The target was a GIY-YIG domain-containing protein, and the binder was a 120-residue nanobody (VHH). The site centred on a β-strand of the target, together with neighbouring helices and both ends of the chain.

Target sequence: MYFVYLLGCKDGSIYTGITNDLKQRLNRHKKGKGGNYTRAKGAEKILYTEQHANRSSALKREAEIKRLTRQKKLDLIQSSA

Starting nanobody: QVQLQESGGGLVQAGGSLRLSCAASGSGLRILNTGWYRQAPGKQRELVAAIASSGFTDYANSVKGRFTISRDNAANTVYLQMNSLKPEDTAVYYCNVRVVNRRNIVLDYWGQGTQVTVSS

This is the structural model for those sequences.
């Protein structure tokens, strides 16, 4: 099982990531061990997640989301529950 | 903090339909996604369907085209419409809600499960 997620950074930027363990991955971001991008930008909080039944669906979706404009990413985040 | 109530399970003949409901109650948390899982005797629990806060949905290959997840935001309820049921769909179905709290901690809440039995 895989997650595609959007992470808000302290400078206001939005990071797109993928993981098979969301809680562990978020902990790594908080400790500055989530990669160079989020360490340099300052990972702040999880904004959005999608849950995927298989890896190929998740990888395709991650690539699609990375190509979205900032406003389109905000649209995903701001949809009503 | 979040309480989940599943309903709608039961006994049905193959080819039949059921609609499961998962009503959420509680406060102070932001919902990230909701999903339905199932566990058959002697098998691992598996993701059946998921819906993100955006409305994006994904399905296990074994149920695609037969099952539909949907959400009623006014009722704080997520549904699983199960059509063309097969004996291999027999399982306990669990609702899962994933939230993030104000301390940016991800939490999972699970329902108690509802039995679905599909007879041949």

Residues were numbered sequentially along each chain, without an antibody numbering scheme. All structures and binding effects were computational estimates that only experiments could confirm.

In the starting model, the nanobody's CDR1 and CDR2 lay along the target strand running through Tyr48, Thr49, Glu50, Gln51 and His52. Framework residues met the target's Met1 and Ala81, while CDR3 reached Phe3, Ile46 and the helix bearing Leu22, Lys23 and Lys30. Each variant was built on the best design so far, called the parent, and compared with it. All mutations were in the nanobody.

Arg98→Asn, in CDR3, was predicted to bind more tightly. The arginine had rested against the target's Phe3 and hydrogen-bonded to its Gln51. Asparagine kept the Phe3 contact, and the nanobody's nearby Asn96 picked up a bond to Gln51. A few packing contacts shifted elsewhere, including the loss of one between framework Tyr37 and the target's Met1. The shorter, neutral side chain may have left more room for other polar groups around Gln51. This variant became the parent.

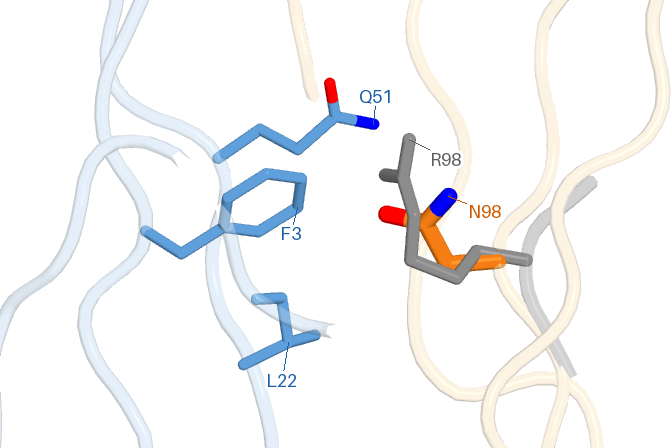
Arg98→Asn near the target's Phe3, Leu22 and Gln51, with the old side chain in gray, the new one in orange and target residues in blue. Only one of the repeated predictions is pictured each time, with dashes for its possible hydrogen bonds; a bond that most other predictions lack is treated as absent in the text.

Asn33→Lys + Ser54→His was far inferior by the score, and no reliable binding pose emerged. In the parent, CDR1's Asn33 had hydrogen-bonded to the target's Thr49 and Gln51. CDR2's Ser54 had bonded to the target's Tyr48 while nestling against that ring and Leu76. Both replacements were bulkier and could have crowded the strand, but their effects could not be separated.

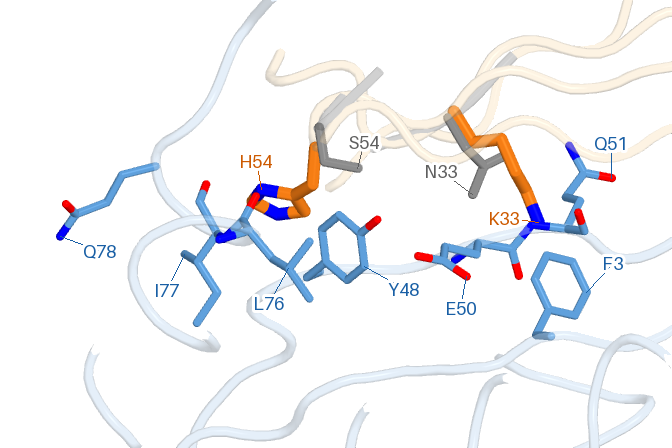
Asn33→Lys + Ser54→His laid onto the parent's pose, near the target's Phe3, Tyr48, Glu50, Gln51 and Leu76.

Ser54→Thr was predicted to be very damaging. Threonine retained the hydrogen bond to the target's Tyr48 but leaned on Ser80 in place of Leu76. Some new contacts formed, yet the nanobody's Asn33 lost hold of Gln51, and its Arg71 let go of the Ala81 backbone. One extra methyl group was apparently enough to shift how CDR2 sat, even with the hydroxyl preserved.

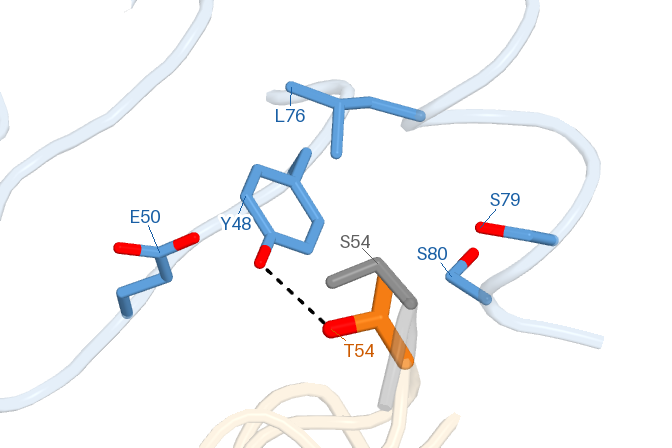
Ser54→Thr among the target's Tyr48, Glu50, Leu76, Ser79 and Ser80.

With Ser54→Tyr + Val106→Pro, the modelled interface deteriorated sharply. Tyrosine gave up the target's Tyr48 and Leu76 for Ser79, and the framework's Arg71 and Asn73 lost their hydrogen bonds to the target's C-terminal backbone. In CDR3, Val106 had covered the target's hydrophobic Leu22, Leu26 and Ile46, whereas proline reached only Leu22 and Lys23. Either mutation could have contributed.

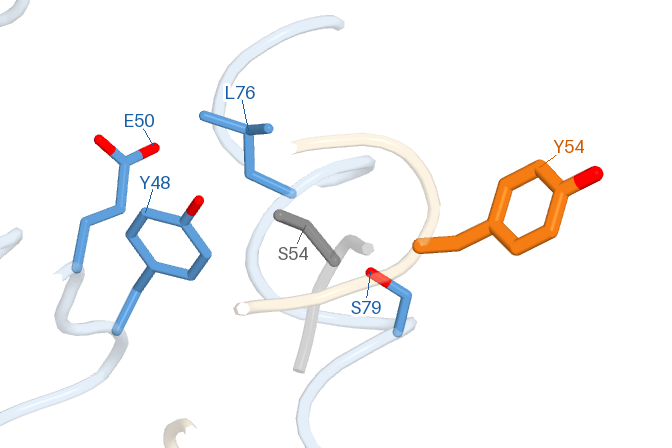
Ser54→Tyr beside the target's Tyr48, Glu50, Leu76 and Ser79.

Asp58→Glu, in CDR2, was predicted to bind much more weakly, and the complex could not be modelled with confidence. Aspartate had lain against the target's His52 and hydrogen-bonded to both Ser57 and the backbone of Ala53. Glutamate carries the same charge one carbon farther out, so the result suggested that this site depended on the exact reach of the carboxylate.

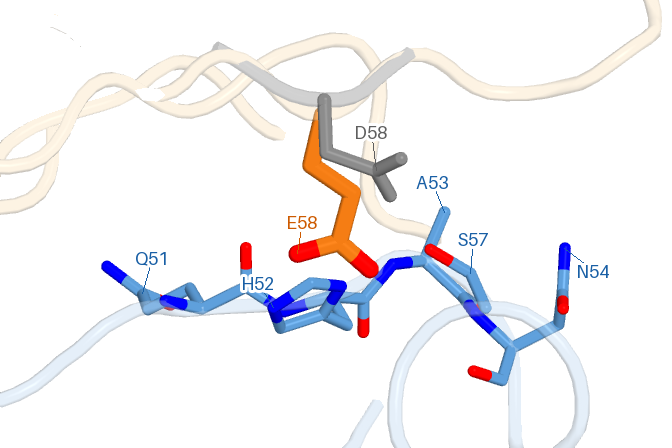
Asp58→Glu laid onto the parent's pose, near the target's His52, Ala53, Asn54 and Ser57.

Leu107→Asp + Asp108→Gln, in CDR3, was superior by the score. Neither position had a persistent target contact in the parent, although Asp108 had paired with the target's Lys23 in the starting model. The new Asp107 formed a salt bridge with that lysine, while Gln108 stayed uninvolved. Moving the acid by one residue plausibly aimed it better at the positive charge, though neither mutation was tested alone. Both were carried forward.

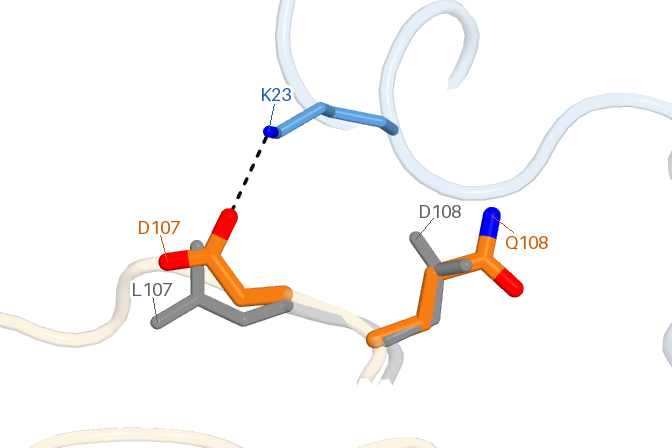
Leu107→Asp + Asp108→Gln with the target's Lys23.

For Ala52→Tyr, in CDR2, the prediction was far weaker binding, with no dependable pose. The alanine's methyl group had fitted against the target's Tyr48 and Glu50. Where a loop lies this close to a strand, an aromatic ring probably has nowhere to go without pushing the partners apart.

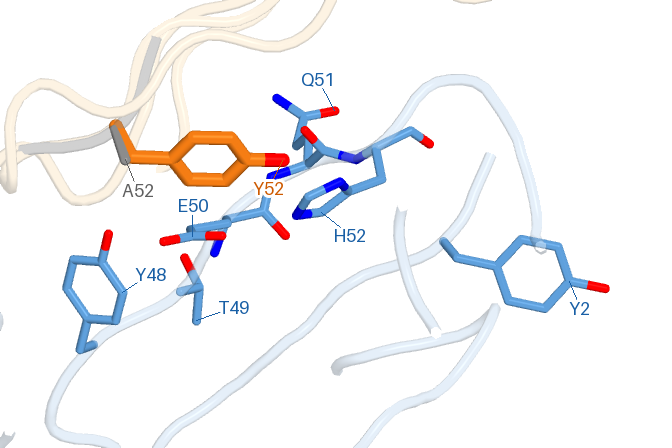
Ala52→Tyr laid onto the parent's pose, along the target strand from Tyr48 to His52.

Asn33→Ser was predicted to be advantageous. Serine kept the hydrogen bond to the target's Gln51, but gave up asparagine's packing against that residue and its bond to Thr49. The framework's Tyr37 and Trp110 now met the target's Met1, replacing a contact from the nanobody's Leu47. A smaller polar side chain may have let this face settle more comfortably, despite making fewer contacts itself. This became the new parent.

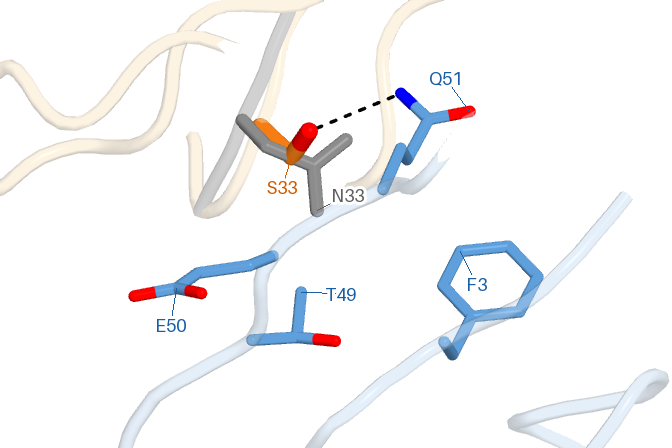
Asn33→Ser near the target's Phe3, Thr49, Glu50 and Gln51.

Gly35→Ile + Asn104→Met scored as greatly inferior and yielded no trustworthy pose. Gly35, in CDR1, had only grazed the target's Gln51, and Asn104, in CDR3, had rested on Lys45. A branched side chain in place of glycine could have intruded on the polar groups around Gln51, but the methionine's share in the result was unresolved.

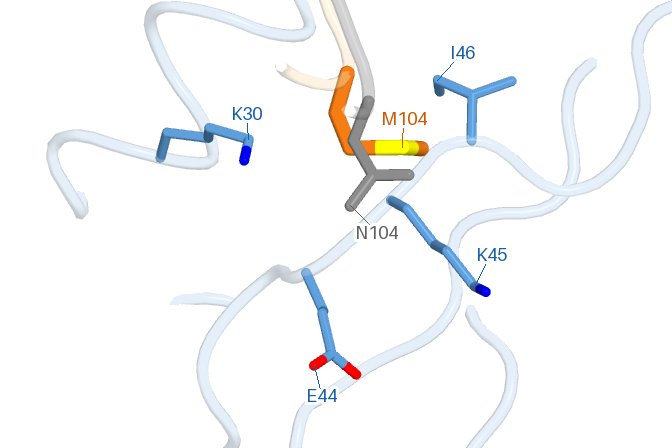
Asn104→Met near the target's Lys30, Glu44, Lys45 and Ile46.

The modelled interface deteriorated severely with Asn96→Arg, in CDR3. The asparagine's hydrogen bond to the target's Gln51 disappeared, and arginine merely brushed Met1, Phe3 and Gln51. The nanobody's Trp110 also lost Met1, and its Val106 lost Leu26. The long, charged side chain seemed unable to bond at the short range that suited asparagine.

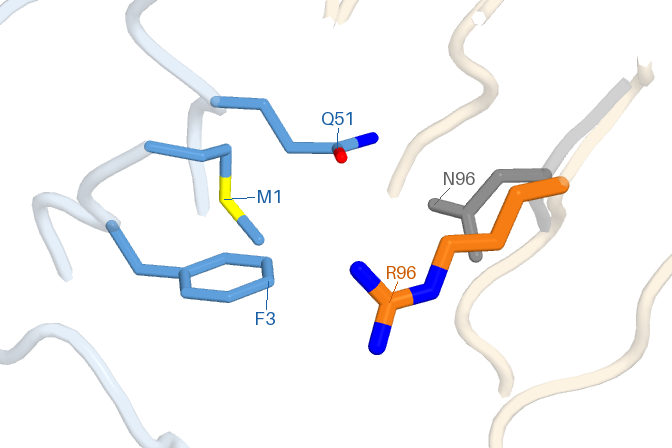
Asn96→Arg beside the target's Met1, Phe3 and Gln51.

Ser54→Tyr, this time alone, was predicted to be highly damaging and left the pose uncertain. In this parent, serine had bonded to the target's Tyr48, touched Leu76 and made a backbone hydrogen bond to Ser79. Tyrosine was thus unfavorable without the accompanying proline, consistent with a niche too small for a ring.

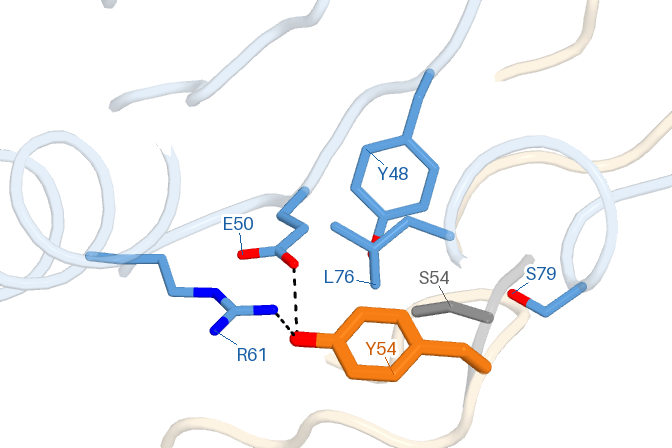
Ser54→Tyr near the target's Tyr48, Glu50, Arg61, Leu76 and Ser79.

Asn104→Leu was predicted to bind more weakly. Leucine lay against the target's Lys45 just as asparagine had, but the nanobody's Val106 lost contact with Leu26. The charged surroundings probably offered a hydrophobic side chain little, though the contacts explained the decline only in part.

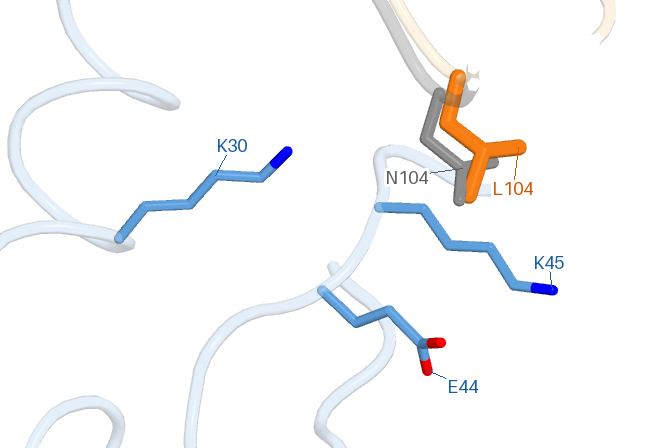
Asn104→Leu beside the target's Lys30, Glu44 and Lys45.

Arg103→Asp, in CDR3, was predicted to be tolerated, with essentially no change. Neither residue made lasting contact with the target, which likely explained why even a charge reversal mattered so little. The parent was retained.

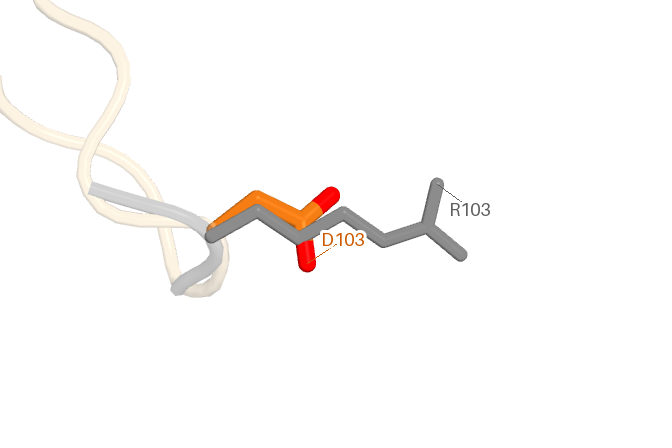
Arg103→Asp, with no target residue close enough to be drawn.

Ser54→His + Asp107→Phe was markedly inferior by the score. Histidine still lay against the target's Tyr48 and Leu76, but the hydrogen bonds to Tyr48 and Ser79 were gone. Phenylalanine found no stable partner, so the salt bridge to Lys23 went too. The target's Ile46 gained contacts from the nanobody's Arg30, Leu32 and Val100 while losing Val106. Polar interactions had been removed at two separate sites, and the cost could not be assigned to either.

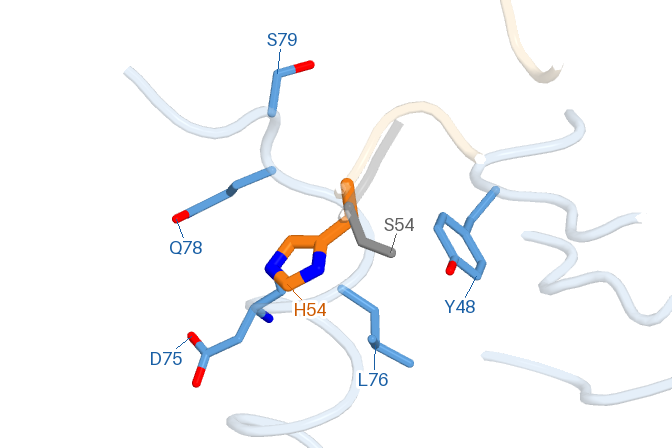
Ser54→His near the target's Tyr48, Asp75, Leu76, Gln78 and Ser79.

Ser33→Glu was predicted to weaken binding drastically, and no convincing pose was found. In place of serine's short hydrogen bond to the target's Gln51, it brought a long, negatively charged side chain near the strand carrying Glu50. Size, charge or both could have been responsible. Size would also fit the earlier lysine variant and the preference for serine over asparagine.

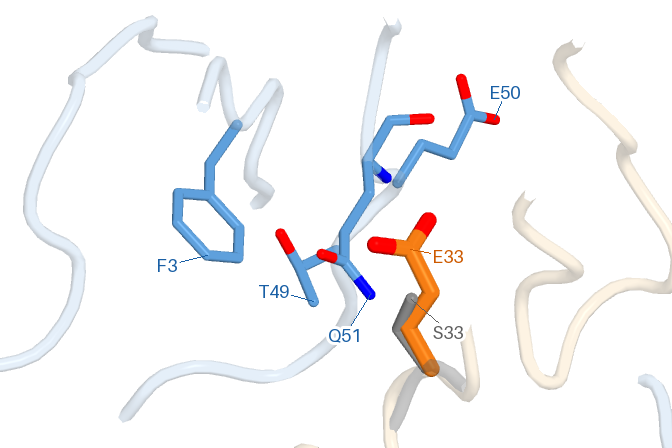
Ser33→Glu laid onto the parent's pose, near the target's Phe3, Thr49, Glu50 and Gln51.

With Leu32→Phe + Ala52→Val, the modelled interface deteriorated greatly, leaving no well-defined pose. CDR1's Leu32 had sat against the target's Thr49, and Ala52 against Tyr48 and Glu50. Both replacements stayed hydrophobic but added bulk along the same strand. Crowding was a plausible cause, although neither was isolated.

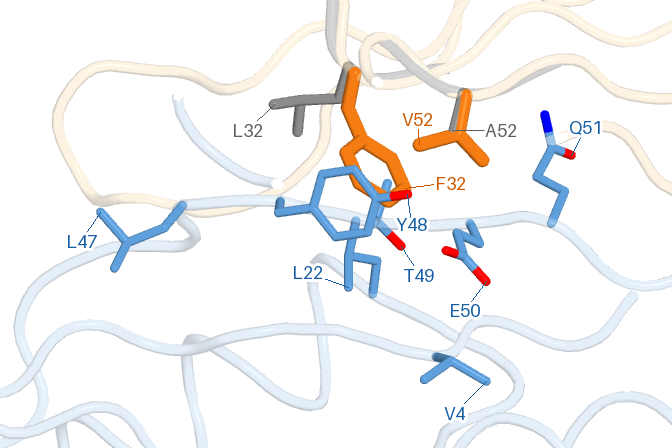
Leu32→Phe + Ala52→Val laid onto the parent's pose, near the target's Val4, Leu22 and Leu47 through Gln51.

Tyr59→Gly, in CDR2, left the score about level. Both residues only skimmed the target's Ala53, so the ring appeared to add little to the interface. The mutation was not carried forward.

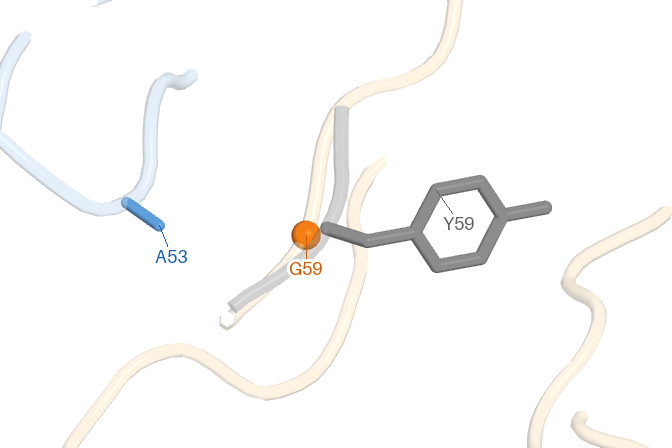
Tyr59→Gly beside the target's Ala53.

Leu32→Glu was predicted to bind far more weakly. Leucine's packing on the target's Thr49 gave way to glancing contacts with Leu47, Tyr48 and Thr49. The nanobody's Arg30 also lost its hydrogen bond to the target's Leu47 backbone, and its Asp58 no longer lay against His52. A carboxylate, which is costly to strip of water, was probably a poor substitute for a nonpolar contact here.

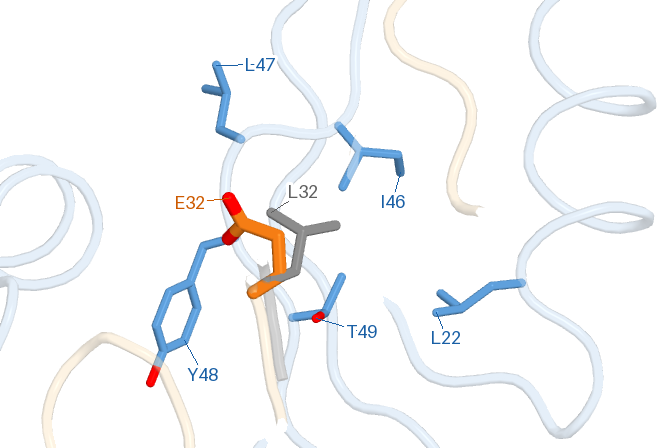
Leu32→Glu near the target's Leu22, Ile46, Leu47, Tyr48 and Thr49.

The best design overall carried Asn33→Ser + Arg98→Asn + Leu107→Asp + Asp108→Gln. It was far superior to the starting nanobody by the score, and its interface was predicted with confidence.

Final nanobody: QVQLQESGGGLVQAGGSLRLSCAASGSGLRILSTGWYRQAPGKQRELVAAIASSGFTDYANSVKGRFTISRDNAANTVYLQMNSLKPEDTAVYYCNVNVVNRRNIVDQYWGQGTQVTVSS

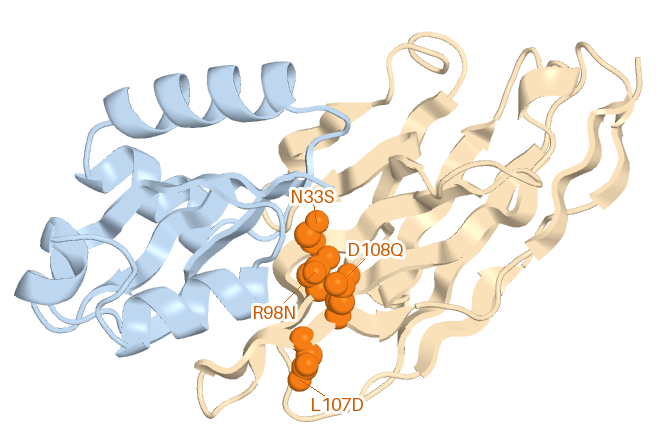
The whole final complex, with the target in pale blue, the nanobody in pale orange and the side chains that differ from the start as orange spheres.

Taken together, the predictions favored a close fit of compact side chains along the target strand from Tyr48 to His52. In CDR2, that meant Ala52 against the target's Tyr48 and Glu50, Ser54 bonding to Tyr48, and Asp58 at the right length to reach Ser57 and the Ala53 backbone. The target's Gln51 was best served by short polar partners, the nanobody's Ser33 and Asn96, with Asn98 alongside on Phe3. Nonpolar contact came from the nanobody's Leu32 on Thr49 and Val106 near Leu26 and Ile46, while the favored CDR3 offered Asp107 to the target's Lys23. The nanobody's Tyr37, Phe56, Arg71 and Asn73 also made contacts but were never varied, and its positions 59 and 103 each tolerated a drastic substitution.

The predictions argued against enlarging nanobody positions 33, 52, 54, 58 or 96, even by a single carbon at 54 or 58. They also disfavored an acid at 32 and, less strongly, a hydrophobic residue at 104.